User: The target is the phage gp6-like head-tail connector protein from Enterobacterales.

Target sequence: MRTTRVTLRLSRAVSDVMLDDIKAIIPADALQVFINQLDETHYATLECIQTEQNCSLIASALVVWRLLGHIKSLTYRNGDVLRDVSDASQFQIFTMLRAPLTVLAVH

Starting nanobody: QVQLVESGGGLVQAGGSLRLSCAASGSTSGIDVMGWYRQAPGKQRELVAAIINGKVIAYADSVKGRFTLSRDNAKNTVYLQMNSLKPEDTAVYYCNVRGLGEYWGQGTQVTVSS

In silico complex, binder last:
Amino acid sequence: MRTTRVTLRLSRAVSDVMLDDIKAIIPADALQVFINQLDETHYATLECIQTEQNCSLIASALVVWRLLGHIKSLTYRNGDVLRDVSDASQFQIFTMLRAPLTVLAVH
Amino acid sequence: QVQLVESGGGLVQAGGSLRLSCAASGSTSGIDVMGWYRQAPGKQRELVAAIINGKVIAYADSVKGRFTLSRDNAKNTVYLQMNSLKPEDTAVYYCNVRGLGEYWGQGTQVTVSS
């Protein structure tokens, strides 16, 4: 079976609040983290294996952090499709995270 | 389907402590997040604290340092230890679980008198 990955791009501000928690809740062998210290907007790039459990955990956590006001926007990209999904439900976020070649920017 | 059983609310004087508990039963394999919300009269329900797999991922700023959320994974039960209670903490406290579904407890009243 092919193993596909979702990409999360976190701003510096979001990373300061959330990055360590994401690393604690997702198995280390399912997550790769890349830091670009010169890019405040796309400071951290996370590549995560798109298992049902991983995507469910990420979606659940994002909703919690949005409720606390730590997330100002969510932007979905898949190929040429670019959408503001800041108000997406937890299930909609889960579904997007499961789609192949998804990039979700979290700012 | 998930059932939530809350306990531990009540009346307490300012500066006192209470411990809330919430046990989840039923189809619990789809639960990712467990936590507590509260709603004071005339206000919107607000998140108090949330935990994933034993890692607390959220506390409201107003409760940091006073409230501690913990989970007994074997029993699918979360506990909210509330110390140094203030009248502003008076609210109905609701247990919440979420994952592929979302479920709420019936609520338990916490009243903090001066």

Model: All structures and shifts in binding described here are computed predictions, unconfirmed by measurement.

User: Numbering each chain sequentially, what does G99A in the nanobody's CDR3 do?

Model: The backbone of G99 hydrogen bonds to target Q90. With alanine, computed binding is about the same, and the starting design remains the reference. A99 has no stable contact, while binder L100 gains one with target S56, which may offset the lost bond.

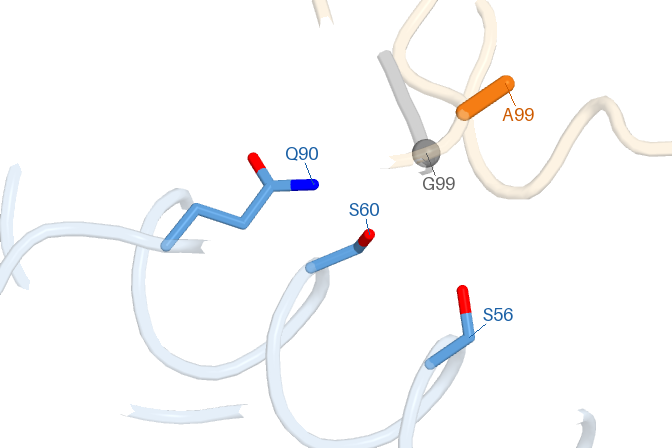
G99A beside target S56, S60 and Q90, with the old side chain gray, the new one orange and target residues blue. Throughout, dashed lines are the polar contacts of just the one model drawn; the text goes by what most predictions agree on, which may be fewer bonds.

User: What about G99P together with D32N in CDR1?

Model: G99 has its bond to target Q90, while D32 hydrogen bonds to target S56 and S60 and rests against both and L57. Predicted binding is weaker. N32 keeps only L57, P99 hardly reaches Q90, and binder I57 loses its backbone bond to target W65. The lost hydrogen bonds probably outweigh some new CDR2 contacts, but neither change can be blamed alone.

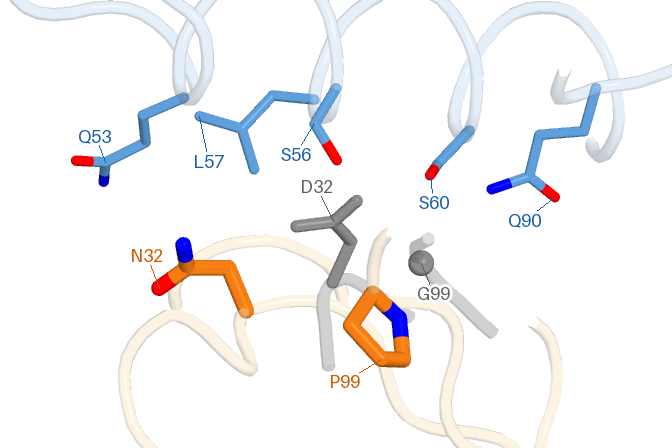
D32N and G99P with target Q53, S56, L57, S60 and Q90.

User: How does I52F in CDR2 fare?

Model: I52 sits against I25 and A61, two nonpolar residues on the target's helices. Phenylalanine is strongly disfavored by the calculation. No reliable pose emerges, so there are no new contacts to interpret, though the ring may be too bulky for the space.

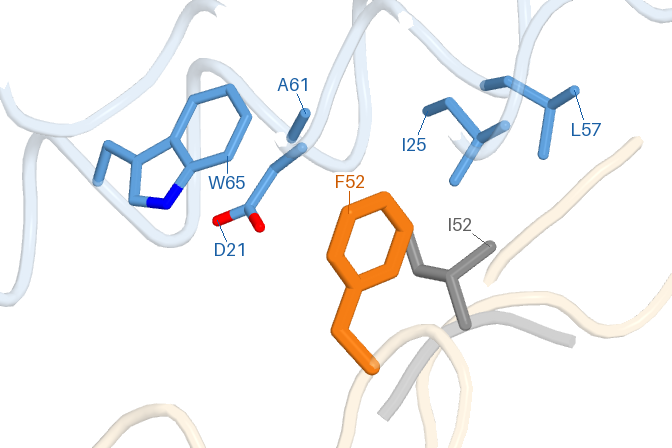
I52F with target D21, I25, L57, A61 and W65.

User: And I52L?

Model: This puts an isomer in place of the isoleucine touching target I25 and A61. Computed binding goes down. L52 keeps both partners and adds target L57, and binder N53 bonds to the backbone of target I25, but framework Y37 loses target L67. The different branching may shift how the nanobody sits, so extra local contact need not help.

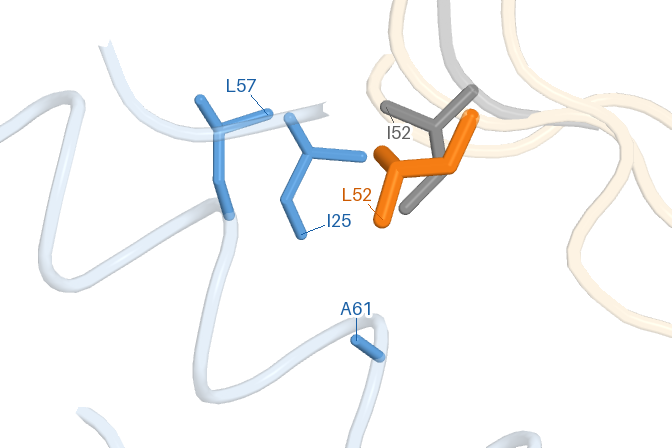
I52L with target I25, L57 and A61.

User: What does the opposite swap, L100I, do in CDR3?

Model: L100 leans on target F94. Predicted binding is essentially unchanged, and the reference stays. I100 makes no lasting contact, which suggests that touching F94 contributes little in this design.

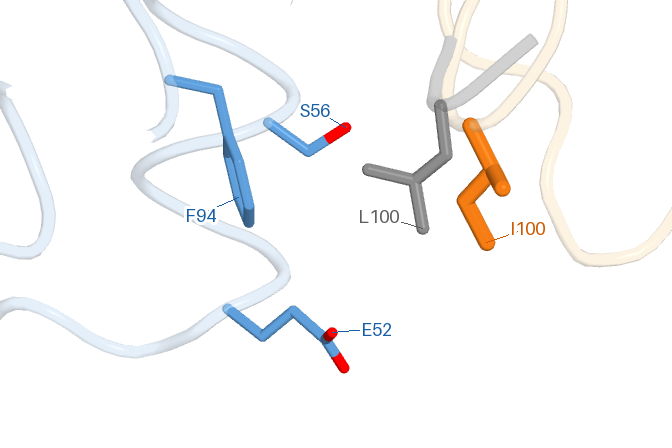
L100I with target E52, S56 and F94.

User: What happens with I52Y?

Model: Tyrosine replaces the aliphatic side chain lying against target I25 and A61. It is predicted to weaken binding greatly. As with phenylalanine, the complex cannot be placed with confidence, consistent with a site that has no room for an aromatic ring.

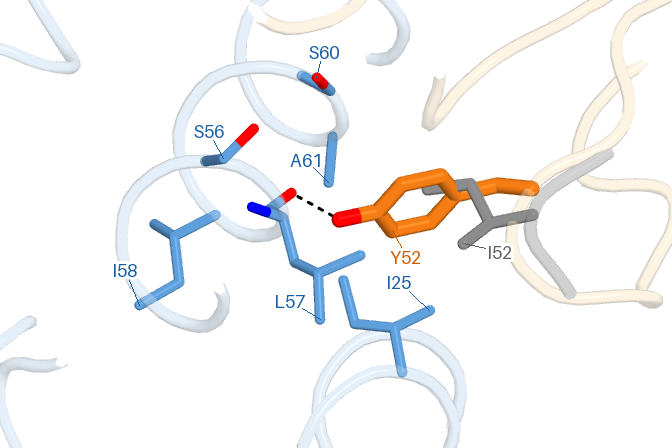
I52Y with target I25, S56, L57, I58, S60 and A61.

User: Suppose a candidate combines I52L and L100P.

Model: In the reference, I52 touches target I25 and A61, and L100 touches target F94. Computed binding goes down sharply. L52 again adds target L57, but P100 has no stable partner, and binder I57 loses target A61 and its bond to W65. Since I52L alone costs less, proline probably adds to the damage, perhaps by constraining the CDR3 backbone.

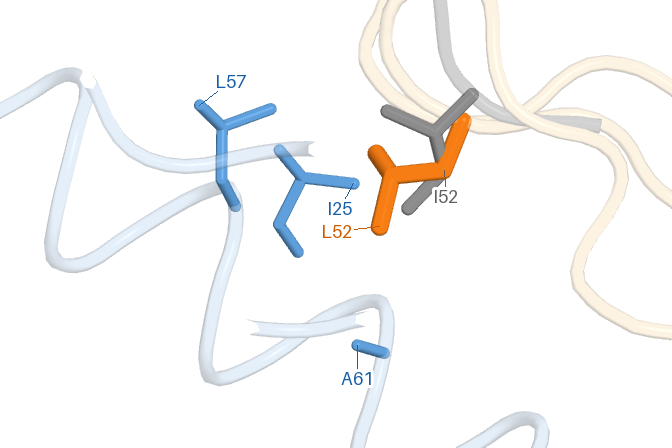
I52L, one of the paired changes, with target I25, L57 and A61.

User: What about R98S in CDR3?

Model: R98 lies against target Q90. Serine is predicted to strengthen binding, and this candidate becomes the reference. S98 only grazes Q90, while framework L47 gains target L67. Because serine contributes so little contact itself, the benefit may come from removing a long, charged side chain from a largely nonpolar neighborhood.

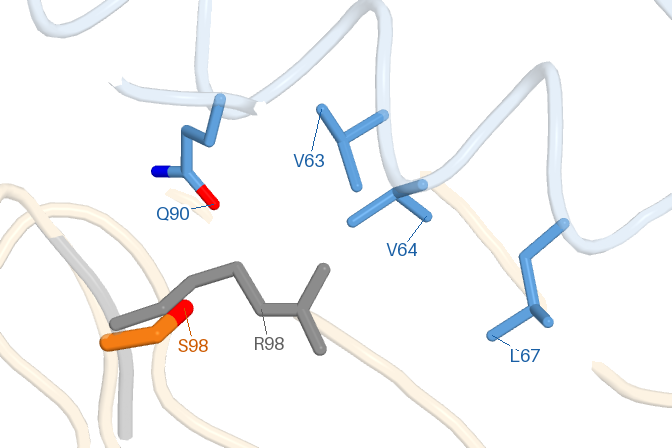
R98S with target V63, V64, L67 and Q90.

User: From there, what do S98F and G101R do?

Model: S98 makes only glancing contact with target Q90, and G101, also in CDR3, has no steady partner. The pair is favored by the calculation, and both changes enter the reference. F98 rests on target S60, V63 and Q90, while R101 has no stable contact. Binder Y37 and L47 lose target L67, and G99 loses its bond to Q90. A ring covering the helix surface plausibly explains the gain, but the effect of R101 cannot be separated from it.

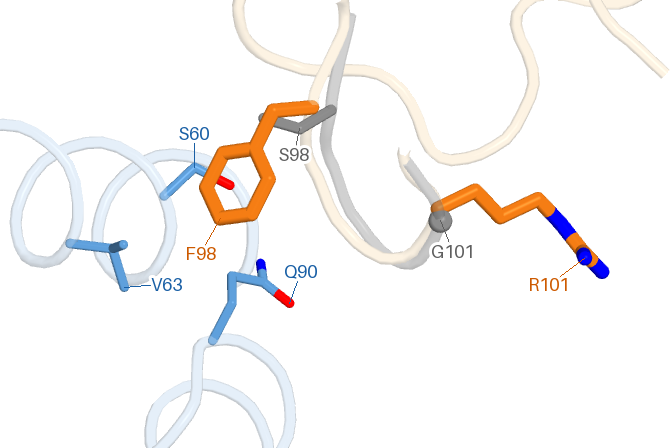
S98F and G101R with target S60, V63 and Q90.

User: How does G99A behave in this reference?

Model: G99 now just brushes target S60 and Q90. This time predicted binding is much weaker. A99 holds no contact, binder D32 loses target S60, and binder V33 loses target V64, although CDR2 gains some contacts. With F98 and R101 nearby, the loop may need glycine's small size or flexibility. A change that is neutral in one background can be costly in another.

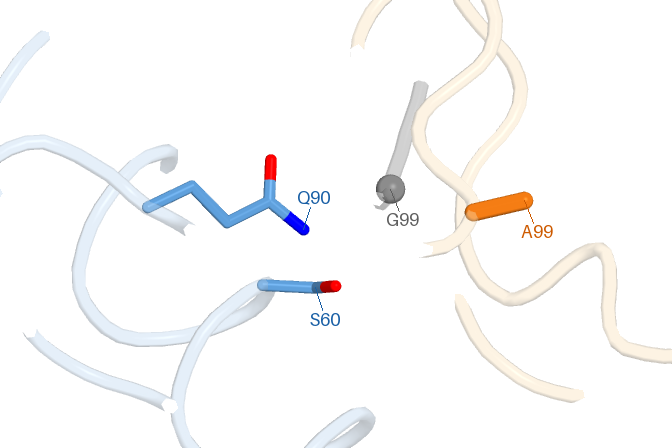
G99A with target S60 and Q90.

User: And G99S with L100Y?

Model: G99 skims target S60 and Q90, and L100 meets target F94. Together the changes are predicted to diminish binding severely. S99 has no steady contact, and Y100 lies against target E52 instead of F94. Binder D32 trades its hydrogen bonds to target S56 and S60 for one to Q53. Either change could be disturbing the fit of CDR1 by reshaping CDR3.

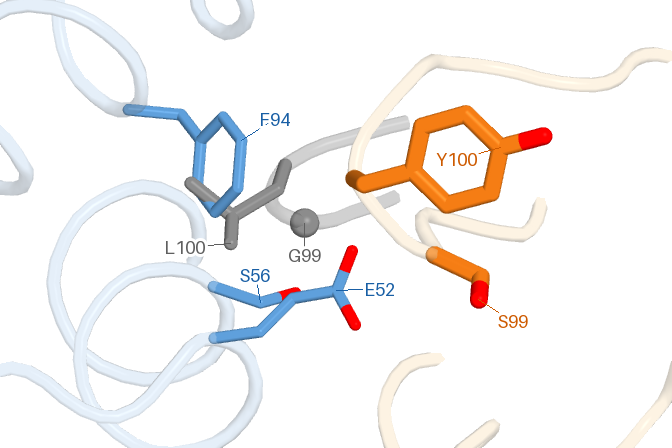
L100Y and G99S with target E52, S56 and F94, the old binder overlaid on the new pose.

User: What does D32N do by itself?

Model: D32 hydrogen bonds to target S56 and S60 and fits against them and L57. Computed binding goes down steeply. N32 still bonds to both serines and adds a bond to the S56 backbone, though it fits less closely against them. The contacts hardly explain so large a loss. Aspartate's negative charge may matter, since a carboxylate generally accepts stronger hydrogen bonds than an amide.

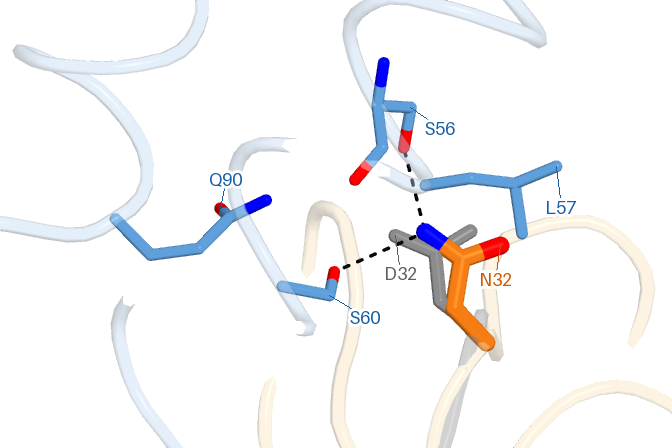
D32N with target S56, L57, S60 and Q90.

User: How about D32G with F98Y?

Model: D32 engages target S56, L57 and S60, while F98 covers target S60, V63 and Q90. The calculation heavily disfavors this candidate. G32 scarcely reaches L57 and bonds to neither serine. Y98 keeps S60 and Q90 and gains a backbone hydrogen bond with S60, but loses V63. Removing the carboxylate is a likely cause, though tyrosine's own effect remains unknown.

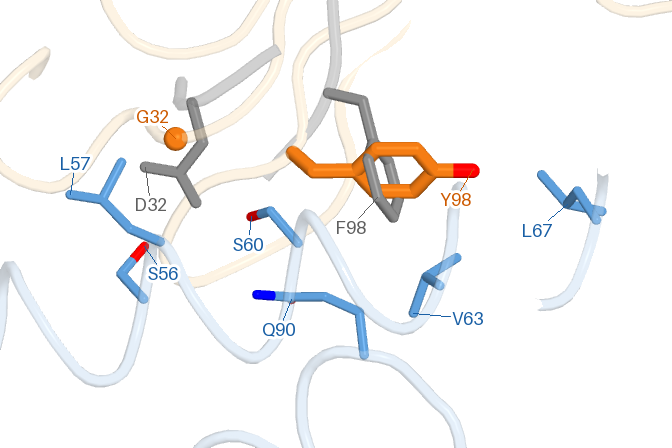
F98Y and D32G with target S56, L57, S60, V63, L67 and Q90.

User: And D32H?

Model: Histidine replaces the aspartate that bridges target S56 and S60 beside L57. Predicted binding is far weaker. H32 keeps the S56 bond and the L57 contact but loses S60, and a restored bond from binder G99 to target Q90 does not compensate. This again suggests that a compact, charged acceptor suits the two hydroxyls.

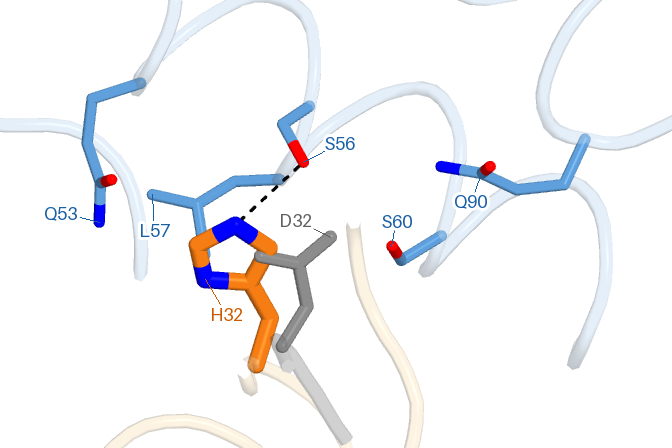
D32H with target Q53, S56, L57, S60 and Q90.

User: What follows from L100G?

Model: It removes the side chain resting on target F94. The change is predicted to weaken binding substantially. G100 only skims target S56, F91 and F94, and binder D32 switches its bonds from the target serines to Q53. Isoleucine loses F94 without penalty in the starting background, so the problem here may be a looser loop that unsettles D32.

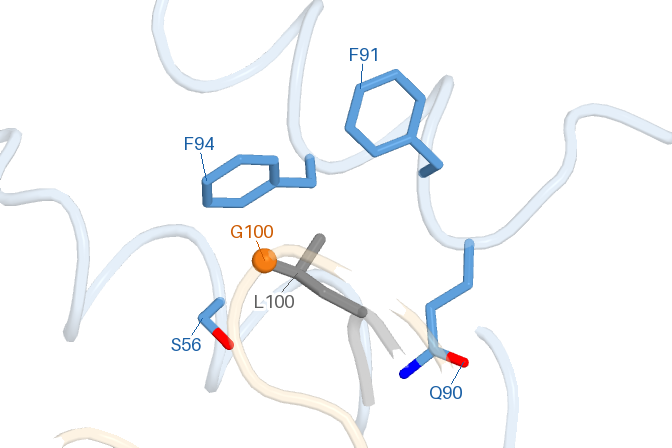
L100G with target S56, Q90, F91 and F94.

User: What about K55E in CDR2?

Model: K55 forms a salt bridge with target D21 and lies against D21, A24 and I25. Computed binding goes up, and E55 joins the reference. It only brushes A24 and I25, the salt bridge is gone, and binder I57 loses target A61, V64 and W65. Meanwhile, framework Y37 and L47 regain target L67, and L47 adds V64. An exposed salt bridge can be worth little, and releasing it may let the framework settle onto the nonpolar helix, though the contacts leave the cause uncertain.

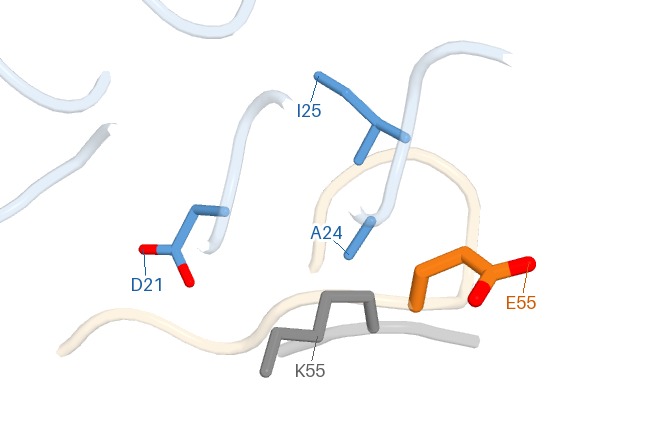
K55E with target D21, A24 and I25.

User: How does V33L in CDR1 fare?

Model: V33 touches target V64. With leucine, predicted binding is much weaker. L33 reaches target S60 as well as V64, but binder D32 and F98 both lose S60, including the D32 hydrogen bond. The longer side chain appears to crowd its neighbors off that serine.

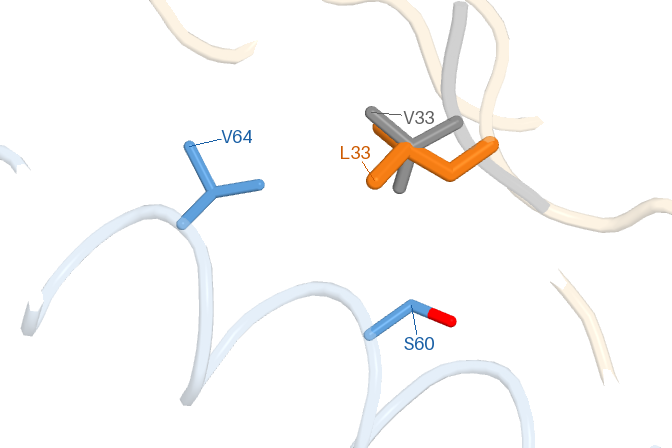
V33L with target S60 and V64.

User: Which design comes out best overall?

Model: It is the one carrying K55E, R98F and G101R relative to the start. Its predicted binding is far stronger than the starting nanobody's, and its interface is modelled with confidence.

Final sequence: QVQLVESGGGLVQAGGSLRLSCAASGSTSGIDVMGWYRQAPGKQRELVAAIINGEVIAYADSVKGRFTLSRDNAKNTVYLQMNSLKPEDTAVYYCNVFGLREYWGQGTQVTVSS

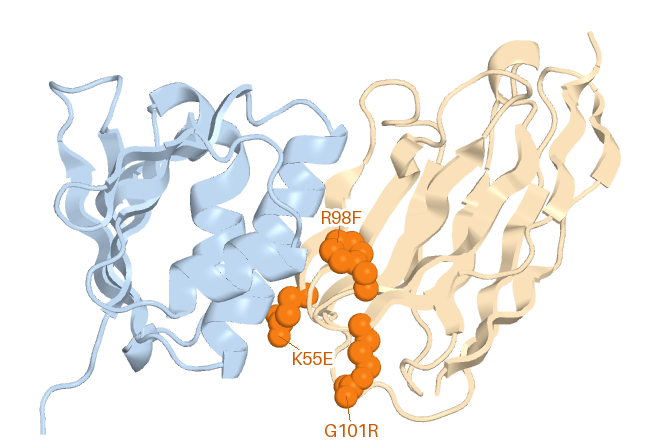
The final complex, with the target pale blue, the binder pale orange and side chains that differ from the start as orange spheres.

User: What does this target want from a binder?

Model: The predictions favor a precise polar anchor beside closely fitted nonpolar side chains. The anchor is binder D32, hydrogen bonded to target S56 and S60. Binder F98 covers target S60, V63, V64 and Q90, although phenylalanine is only shown to be favored together with R101. Position 52 prefers isoleucine against target I25, A61 and V64, and position 33 prefers the compact valine against V64.

Around these, binder Y37, L47 and A50 cover the target's hydrophobic V64, L67 and L68, binder N53 and V56 meet target I25, and binder L100 reaches target F94. The calculation favors keeping glycine at 99 once F98 and R101 are present, a branched aliphatic residue at 100, and glutamate over lysine at 55, despite the lost salt bridge.

The predictions argue against replacing D32, putting leucine or an aromatic ring at 52, lengthening V33, keeping arginine at 98, or placing glycine or probably proline at 100. Several of the largest computed losses coincide with D32 losing its bond to target S60, so a new contact is best judged by what it displaces.